Biochemist: The target is a bacterial AtuA-like ferredoxin-fold domain-containing protein, possibly just one domain of it: MRVMLHEVAHCRAGDKGDTSILSLFPFDDRHFADLEREVTTERVREHLAGQVRGEVVRYVLPKLCALQFRCRQALDGGVTTSLALDTHGKGMSSRLLAMEIELSG

The starting binder is a nanobody: QLQLVESGGGLVQPGGSLRLSCEASGFTDDGLYDGWYRQAPGKQRELVAYIFADGFTNYADSVKGRFTISRDNAKNTVYLQMNSLRPEDTAIYYCAKVVAEMPYTVKEYWGKGTPVTVSS

Co-folded model of the target and the binder:
């Protein structure tokens, strides 16, 4: 069954230095395995292309039932980045949650 | 030697307050997150609160509005301010620090615990 990520999870964006931190939490712990399988570093990088130029690293935090992504931001050009907000006030967390995933059950 | 040492536990009356401290030594990085857990007799250890490296905090429903986690990076110390304490908060409280230990893996470090008793 294909769903939008926001239907089964919430996501928080934060920063530390030049690194964006995205933390993804399922609403229901039963979906944690589906999130871990489907929300890979490759898909995150592809989904956020143009906002994340550098390395994306994923940490699995089972005691928090969460996935955390560390995303290197673009560092050049003095460019005003849209990573914090888009036209409707949506940041990286809202953009990530627009991803489609496959639930196993 | 990597160590976490809790302090600040004790006996307190219902409605009282305590502040727990967890001093970390030997760590070279803030890690991924710090947390406080508790374990009452005959129960499983449960998460009480955690704080991410970027400052985001979260709490168990049972303690929201009464407990506050905070961190002083200069002192490598994480605090748990516990207000409006209730008898059901009685437990051994443990701090934990979770760090990145290689690309893509994590390691958990635990303190030995500090007992908190809330009783008349």
């Amino acid at each position: 069954m294909r769903v939008m990520l926001h239907e089964v999870a919430h996501c928080r964006a934060g920063d530390k230095g030049d690194t964006s931190i995205l933390s993804l939490f399922p609403f229901d712990d039963r979906h944690f395995a589906d999130l871990e399988r489907e929300v890979t570093t490759e898909r995150v990088r592809e989904h956020l292309a143009g906002q994340v130029r550098g390395e994306v690293v994923r940490y699995v935090l089972p005691k928090l039932c969460a996935l955390q992504f560390r995303c290197r931001q673009a560092l050049d050009g003095g460019v005003t980045t849209s990573l914090a907000l888009d036209t409707h006030g949506k940041g990286m967390s809202s953009r990530l949650l627009a991803m489609e995933i496959e639930l196993s059950g | 030697q990597l160590q976490l040492v809790e302090s600040g536990g004790g006996l307190v009356q219902p409605g009282g307050s305590l502040r727990l401290s967890c001093e970390a030594s030997g760590f070279t990085d803030d890690g991924l997150y710090d947390g406080w857990y508790r374990q009452a007799p005959g129960k499983q250890r449960e998460l009480v609160a955690y704080i991410f490296a970027d400052g985001f905090t979260n709490y168990a429903d049972s303690v929201k509005g009464r407990f506050t986690i905070s961190r002083d990076n200069a002192k490598n110390t994480v605090y748990l301010q516990m207000n409006s304490l209730r008898p059901e908060d009685t437990a051994i409280y443990y701090c934990a620090k979770v760090v990145a230990e290689m690309p893509y893996t994590v390691k958990e470090y635990w303190g030995k615990g500090t007992p908190v008793t809330v009783s008349s």

Numbering runs sequentially along each chain. Where do they meet?

Structural biologist: Mostly on the target's strands, which present hydrophobic F25, V57, Y59 and L61 and basic R12, K16 and R70. Its helices add T41, K63 and L64. All structures and outcomes here are computed rather than measured, with each effect drawn from comparing predicted interfaces.

Biochemist: We take the start as our working design. What about F to T at position 52 with A to F at position 100?

Structural biologist: Predicted binding is much weaker. Binder F52 lies against target S23, F25 and L64, and A100 against target Y59. Threonine may leave a gap, or phenylalanine may crowd Y59, but the variant cannot be placed reliably, so its contacts are unknown.

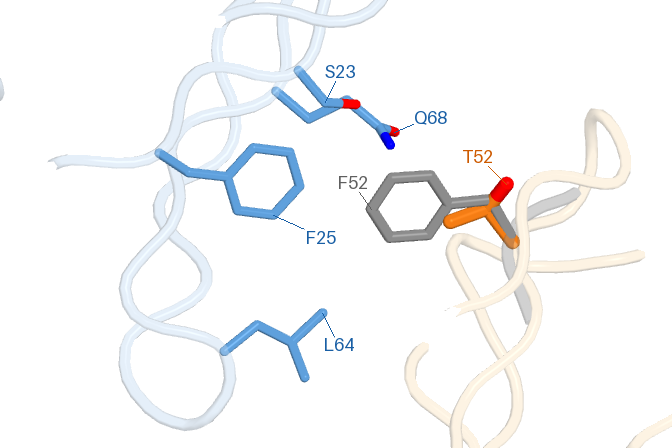
F to T at position 52, overlaid on the earlier pose, with the old side chain gray, the new one orange, and target S23, F25 and L64 blue. Here and below, any dashes link polar atoms that lie close in one sampled model; only those that persist from model to model count as bonds in the text.

Biochemist: And D to Y at position 29 with F to D at position 56?

Structural biologist: That variant is predicted to bind far worse, and its pose is uncertain. Binder D29 only grazes target K16, while F56 rests on target R12. Aspartate could pair with arginine in principle, but may be a poor substitute for a broad ring.

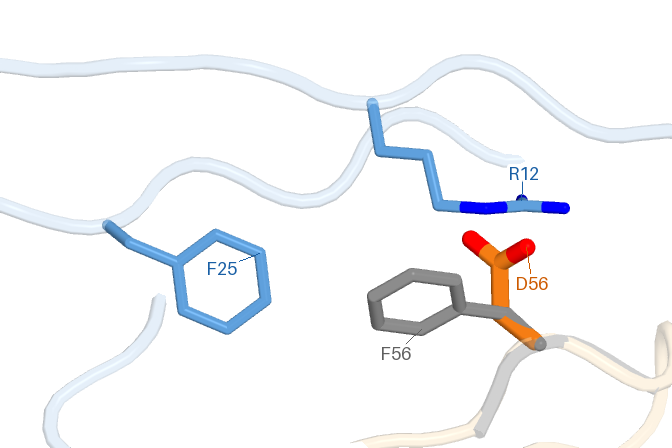
F to D at position 56, overlaid near target R12 and F25.

Biochemist: How about Y to R at position 50 and Y to V at position 104?

Structural biologist: The calculation strongly disfavors them and settles on no clear arrangement. Binder Y50 covers target L64, and Y104 covers target V57. Charge beside leucine, or shorter reach toward V57, could be responsible.

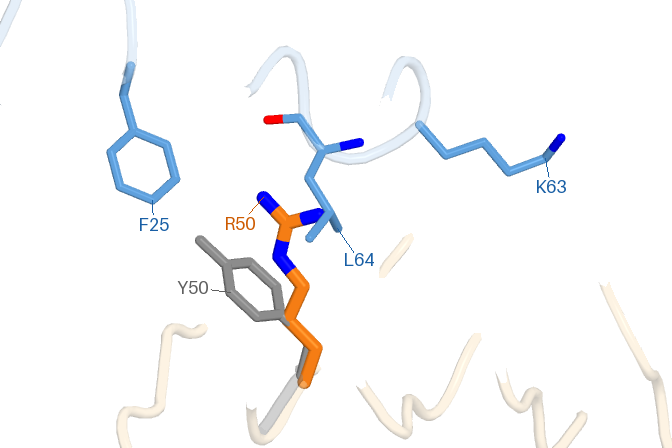
Y to R at position 50, overlaid near target F25, K63 and L64.

Biochemist: What do Y to F at position 33 and F to L at position 52 do?

Structural biologist: They are expected to reduce affinity sharply. Binder Y33 meets target L61 and L64, and shares L64 with F52. Both replacements are hydrophobic, yet no dependable pose emerges, suggesting that the hydroxyl at 33 or the ring at 52 matters.

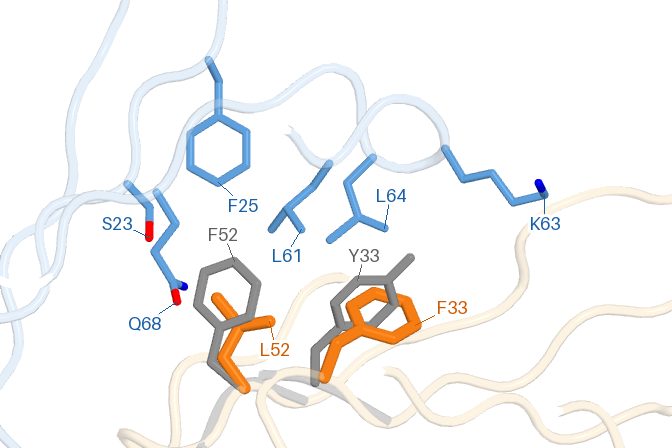
Y to F at position 33 and F to L at position 52, overlaid near target F25, L61 and L64.

Biochemist: Suppose Y to F at position 33 comes with Y to V at position 50?

Structural biologist: By the model, that variant is much less likely to bind. Both binder tyrosines touch target L64, and valine may be too short to reach it. With no trustworthy pose, and neither mutation made alone, the cause stays open.

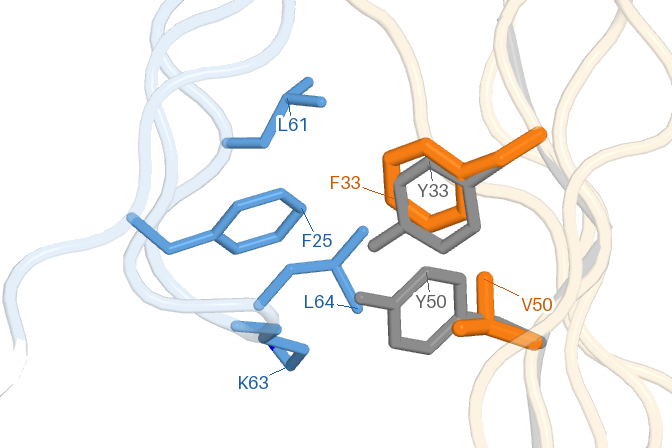
Y to F at position 33 and Y to V at position 50, overlaid near target L61 and L64.

Biochemist: What about L to I at position 32 and D to S at position 54?

Structural biologist: This variant is predicted to bind better and becomes the working design. Binder I32 keeps leucine's contact with target Y59 and adds L61, while binder F56 gains target F25. S54 has no steady partner, so the salt bridge to target R12 goes, as does one between binder D30 and target K16. The added hydrophobic contact may outweigh those losses.

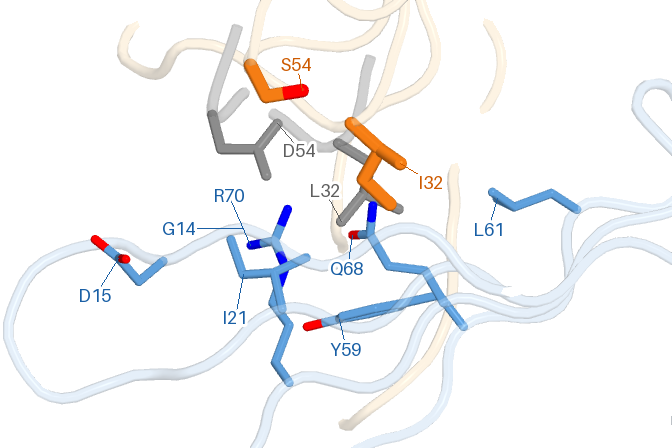
L to I at position 32 and D to S at position 54, with target D15, Y59, L61 and R70.

Biochemist: And Y to H at both positions 33 and 50?

Structural biologist: Predicted binding is far weaker, with no reliable placement. Histidine is smaller and more polar than tyrosine, so it probably covers target L61 and L64 less well.

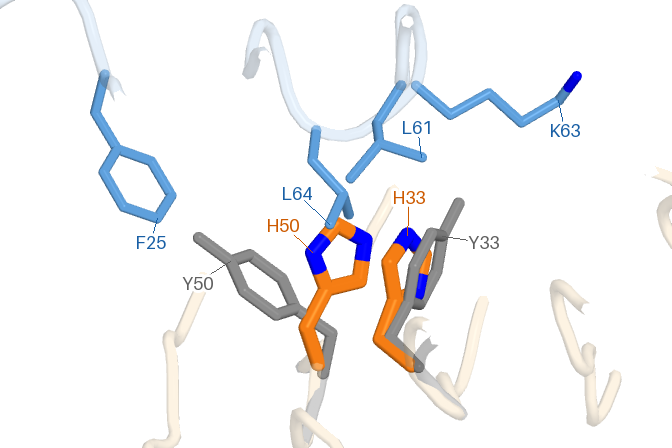
Y to H at positions 33 and 50, overlaid near target L61 and L64.

Biochemist: How does I to Y at position 32 fare with Y to M at position 50?

Structural biologist: The pair is heavily disfavored by the calculation, and the new contacts are unresolved. Tyrosine may be too bulky where binder I32 meets target Y59 and L61, and flexible methionine lacks the flat face that Y50 offers target L64.

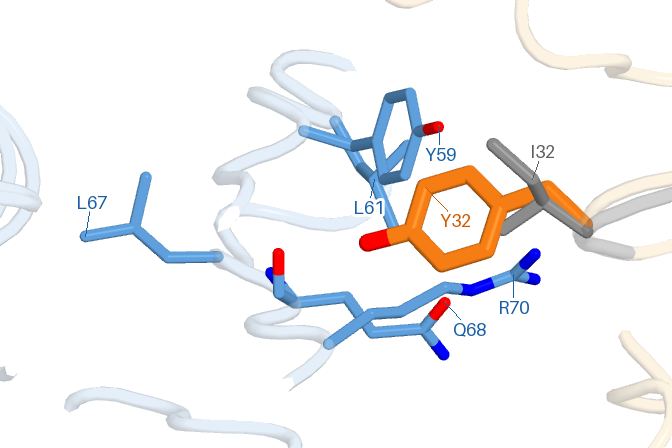
I to Y at position 32, overlaid near target Y59, L61 and R70.

Biochemist: What about Y to M at position 104 and T to W at position 105?

Structural biologist: That variant is predicted to bind much worse. It removes the ring lying on target V57 and adds bulk where binder T105 only brushes target Y59. Either could hurt, and the pose is too uncertain to say which.

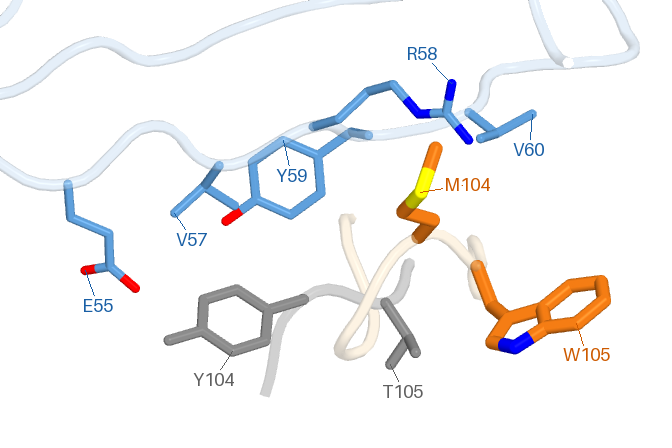
Y to M at position 104 and T to W at position 105, overlaid near target V57 and Y59.

Biochemist: And V to M at position 106 with E to D at position 108?

Structural biologist: These are expected to reduce affinity greatly. Binder V106 sits against target Y59, and E108 forms a salt bridge with target K63. Methionine may fit poorly, or the shorter aspartate may miss the lysine, though no dependable structure confirms either.

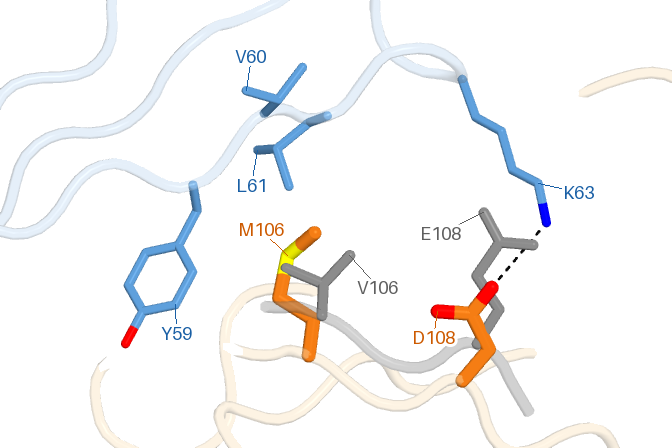
V to M at position 106 and E to D at position 108, with target Y59 and K63.

Biochemist: What happens with F to D at position 56 and V to F at position 106?

Structural biologist: The model makes binding far less likely and leaves the placement unclear. In the working design, binder F56 touches target R12 and F25. Aspartate removes that aromatic surface, while phenylalanine at 106 may crowd target Y59.

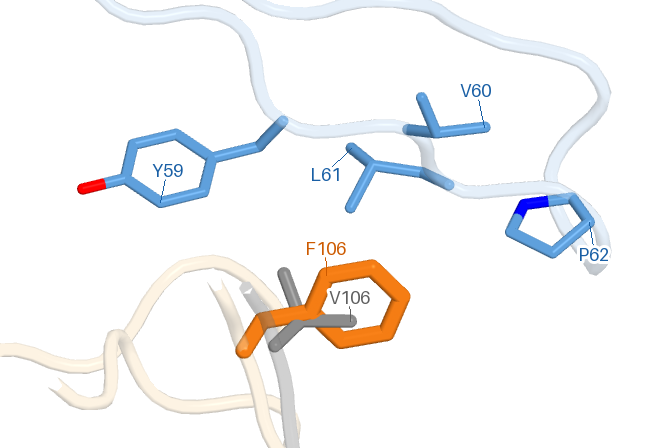
V to F at position 106, overlaid near target Y59 and L61.

Biochemist: How about V to W at both positions 98 and 106?

Structural biologist: Predicted binding is much weaker, without a convincing pose. Binder V98 just skims target L61, and V106 already reaches target Y59. There may be no room for tryptophan at one or both.

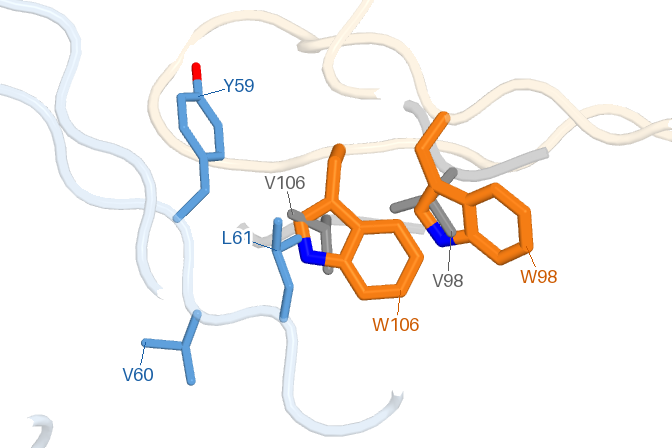
V to W at positions 98 and 106, with target Y59, V60 and L61.

Biochemist: And Y to H at position 50 with E to Y at position 108?

Structural biologist: The calculation strongly disfavors this variant and cannot place it securely. The ring facing target L64 shrinks, and the charge paired with target K63 disappears. Both plausibly contribute.

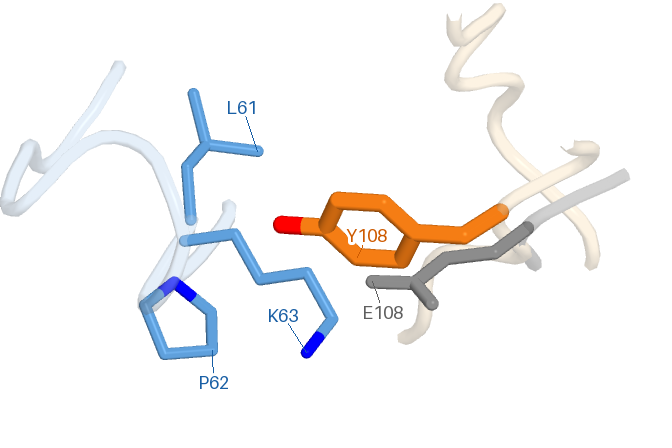
E to Y at position 108, with target L61, P62 and K63.

Biochemist: What about F to H at position 52 and Y to M at position 104?

Structural biologist: That variant is predicted to bind far worse. Histidine may be too polar for target F25 and L64, and methionine may not replace tyrosine against target V57. The actual new contacts remain uncertain.

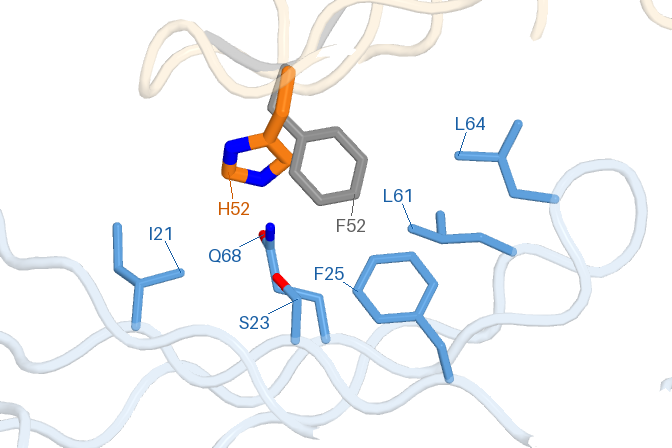
F to H at position 52, overlaid near target S23, F25 and L64.

Biochemist: What do I to L at position 32 and A to D at position 53 do?

Structural biologist: They are expected to enhance affinity, and both join S54 in the working design. Binder A53 has no steady partner, whereas D53 forms salt bridges with target K16 and R70. The restored L32 keeps target Y59 and trades L61 for R70, and binder F56 loses target F25. Pairing an acid with two basic residues is the likeliest benefit, though it is not isolated.

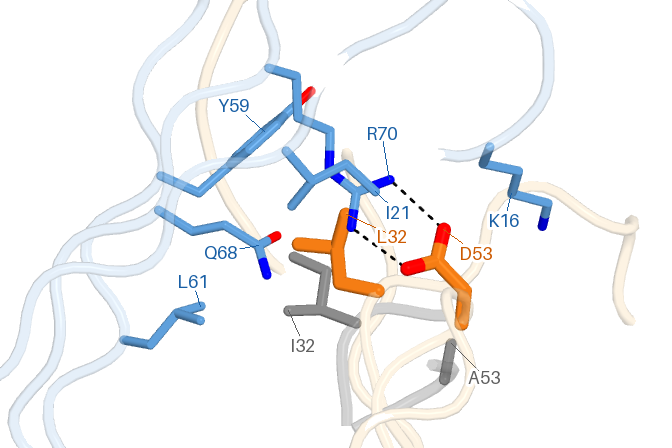
I to L at position 32 and A to D at position 53, with target K16, Y59 and R70.

Biochemist: And D to A at position 53 with V to T at position 106?

Structural biologist: Predicted binding is weaker, so the working design stays. Binder A53 only grazes target K16 and R70, while T106 still meets target Y59. That points to the lost salt bridges, although threonine's polarity may also cost something.

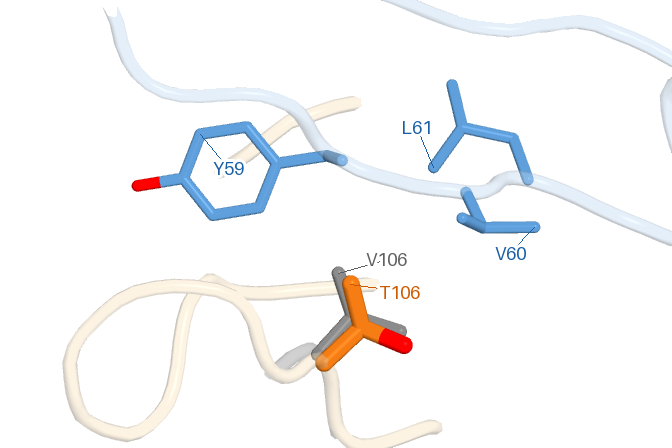
V to T at position 106, with target Y59, V60 and L61.

Biochemist: How about Y to E at position 104 and T to I at position 105?

Structural biologist: The calculation favors this variant, and both mutations are kept. Binder Y104 lies on target V57 and, at this stage, hydrogen-bonds to target E55. E104 gives up that bond but retains V57, lies along target R58, and hydrogen-bonds to target T41 and the R58 backbone. Binder D29 also gains a salt bridge with target K16. I105, like threonine, hardly reaches target Y59, so glutamate seems the larger contributor, though the two change together.

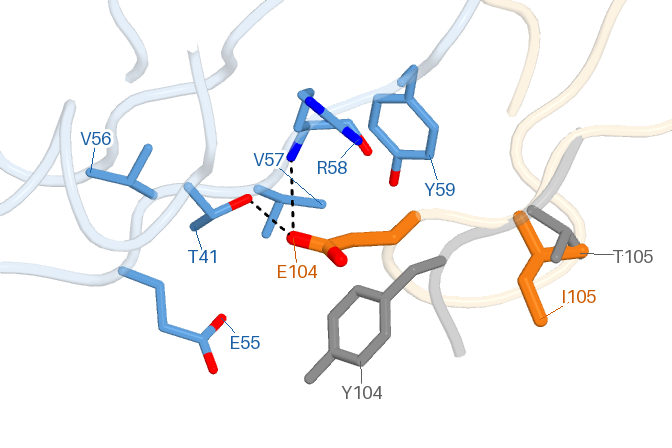
Y to E at position 104 and T to I at position 105, with target T41, V57, R58 and Y59.

Biochemist: Which design ranks best overall?

Structural biologist: That last variant, which is predicted to bind far better than the start. It differs by D53, S54, E104 and I105: QLQLVESGGGLVQPGGSLRLSCEASGFTDDGLYDGWYRQAPGKQRELVAYIFDSGFTNYADSVKGRFTISRDNAKNTVYLQMNSLRPEDTAIYYCAKVVAEMPEIVKEYWGKGTPVTVSS

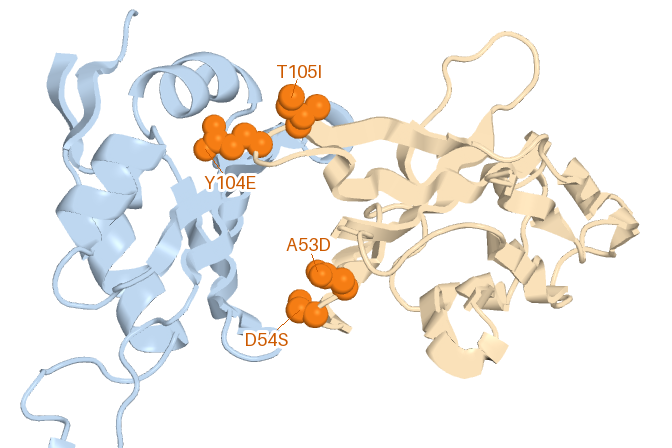
The final complex, with the target pale blue, the binder pale orange, and side chains that differ from the start as orange spheres.

Biochemist: So what does this target want from a binder?

Structural biologist: The predictions favor aromatic cover, with binder Y33, Y50 and F52 over the target's F25, L61 and L64 patch, and F56 against target R12. Around target Y59, they favor modest aliphatic side chains: leucine or isoleucine at 32, alanine at 100 and valine at 106.

They also favor well-placed acids: binder D53 at target K16 and R70, E108 at target K63, and E104 at target T41 and the R58 backbone. An acid at 54 appears dispensable.

Because the mutations come in pairs, rules for single positions are inferences. With that limit, the predictions argue against shrinking the central aromatics or making them polar, adding large rings around target Y59, and shortening or neutralizing binder E108.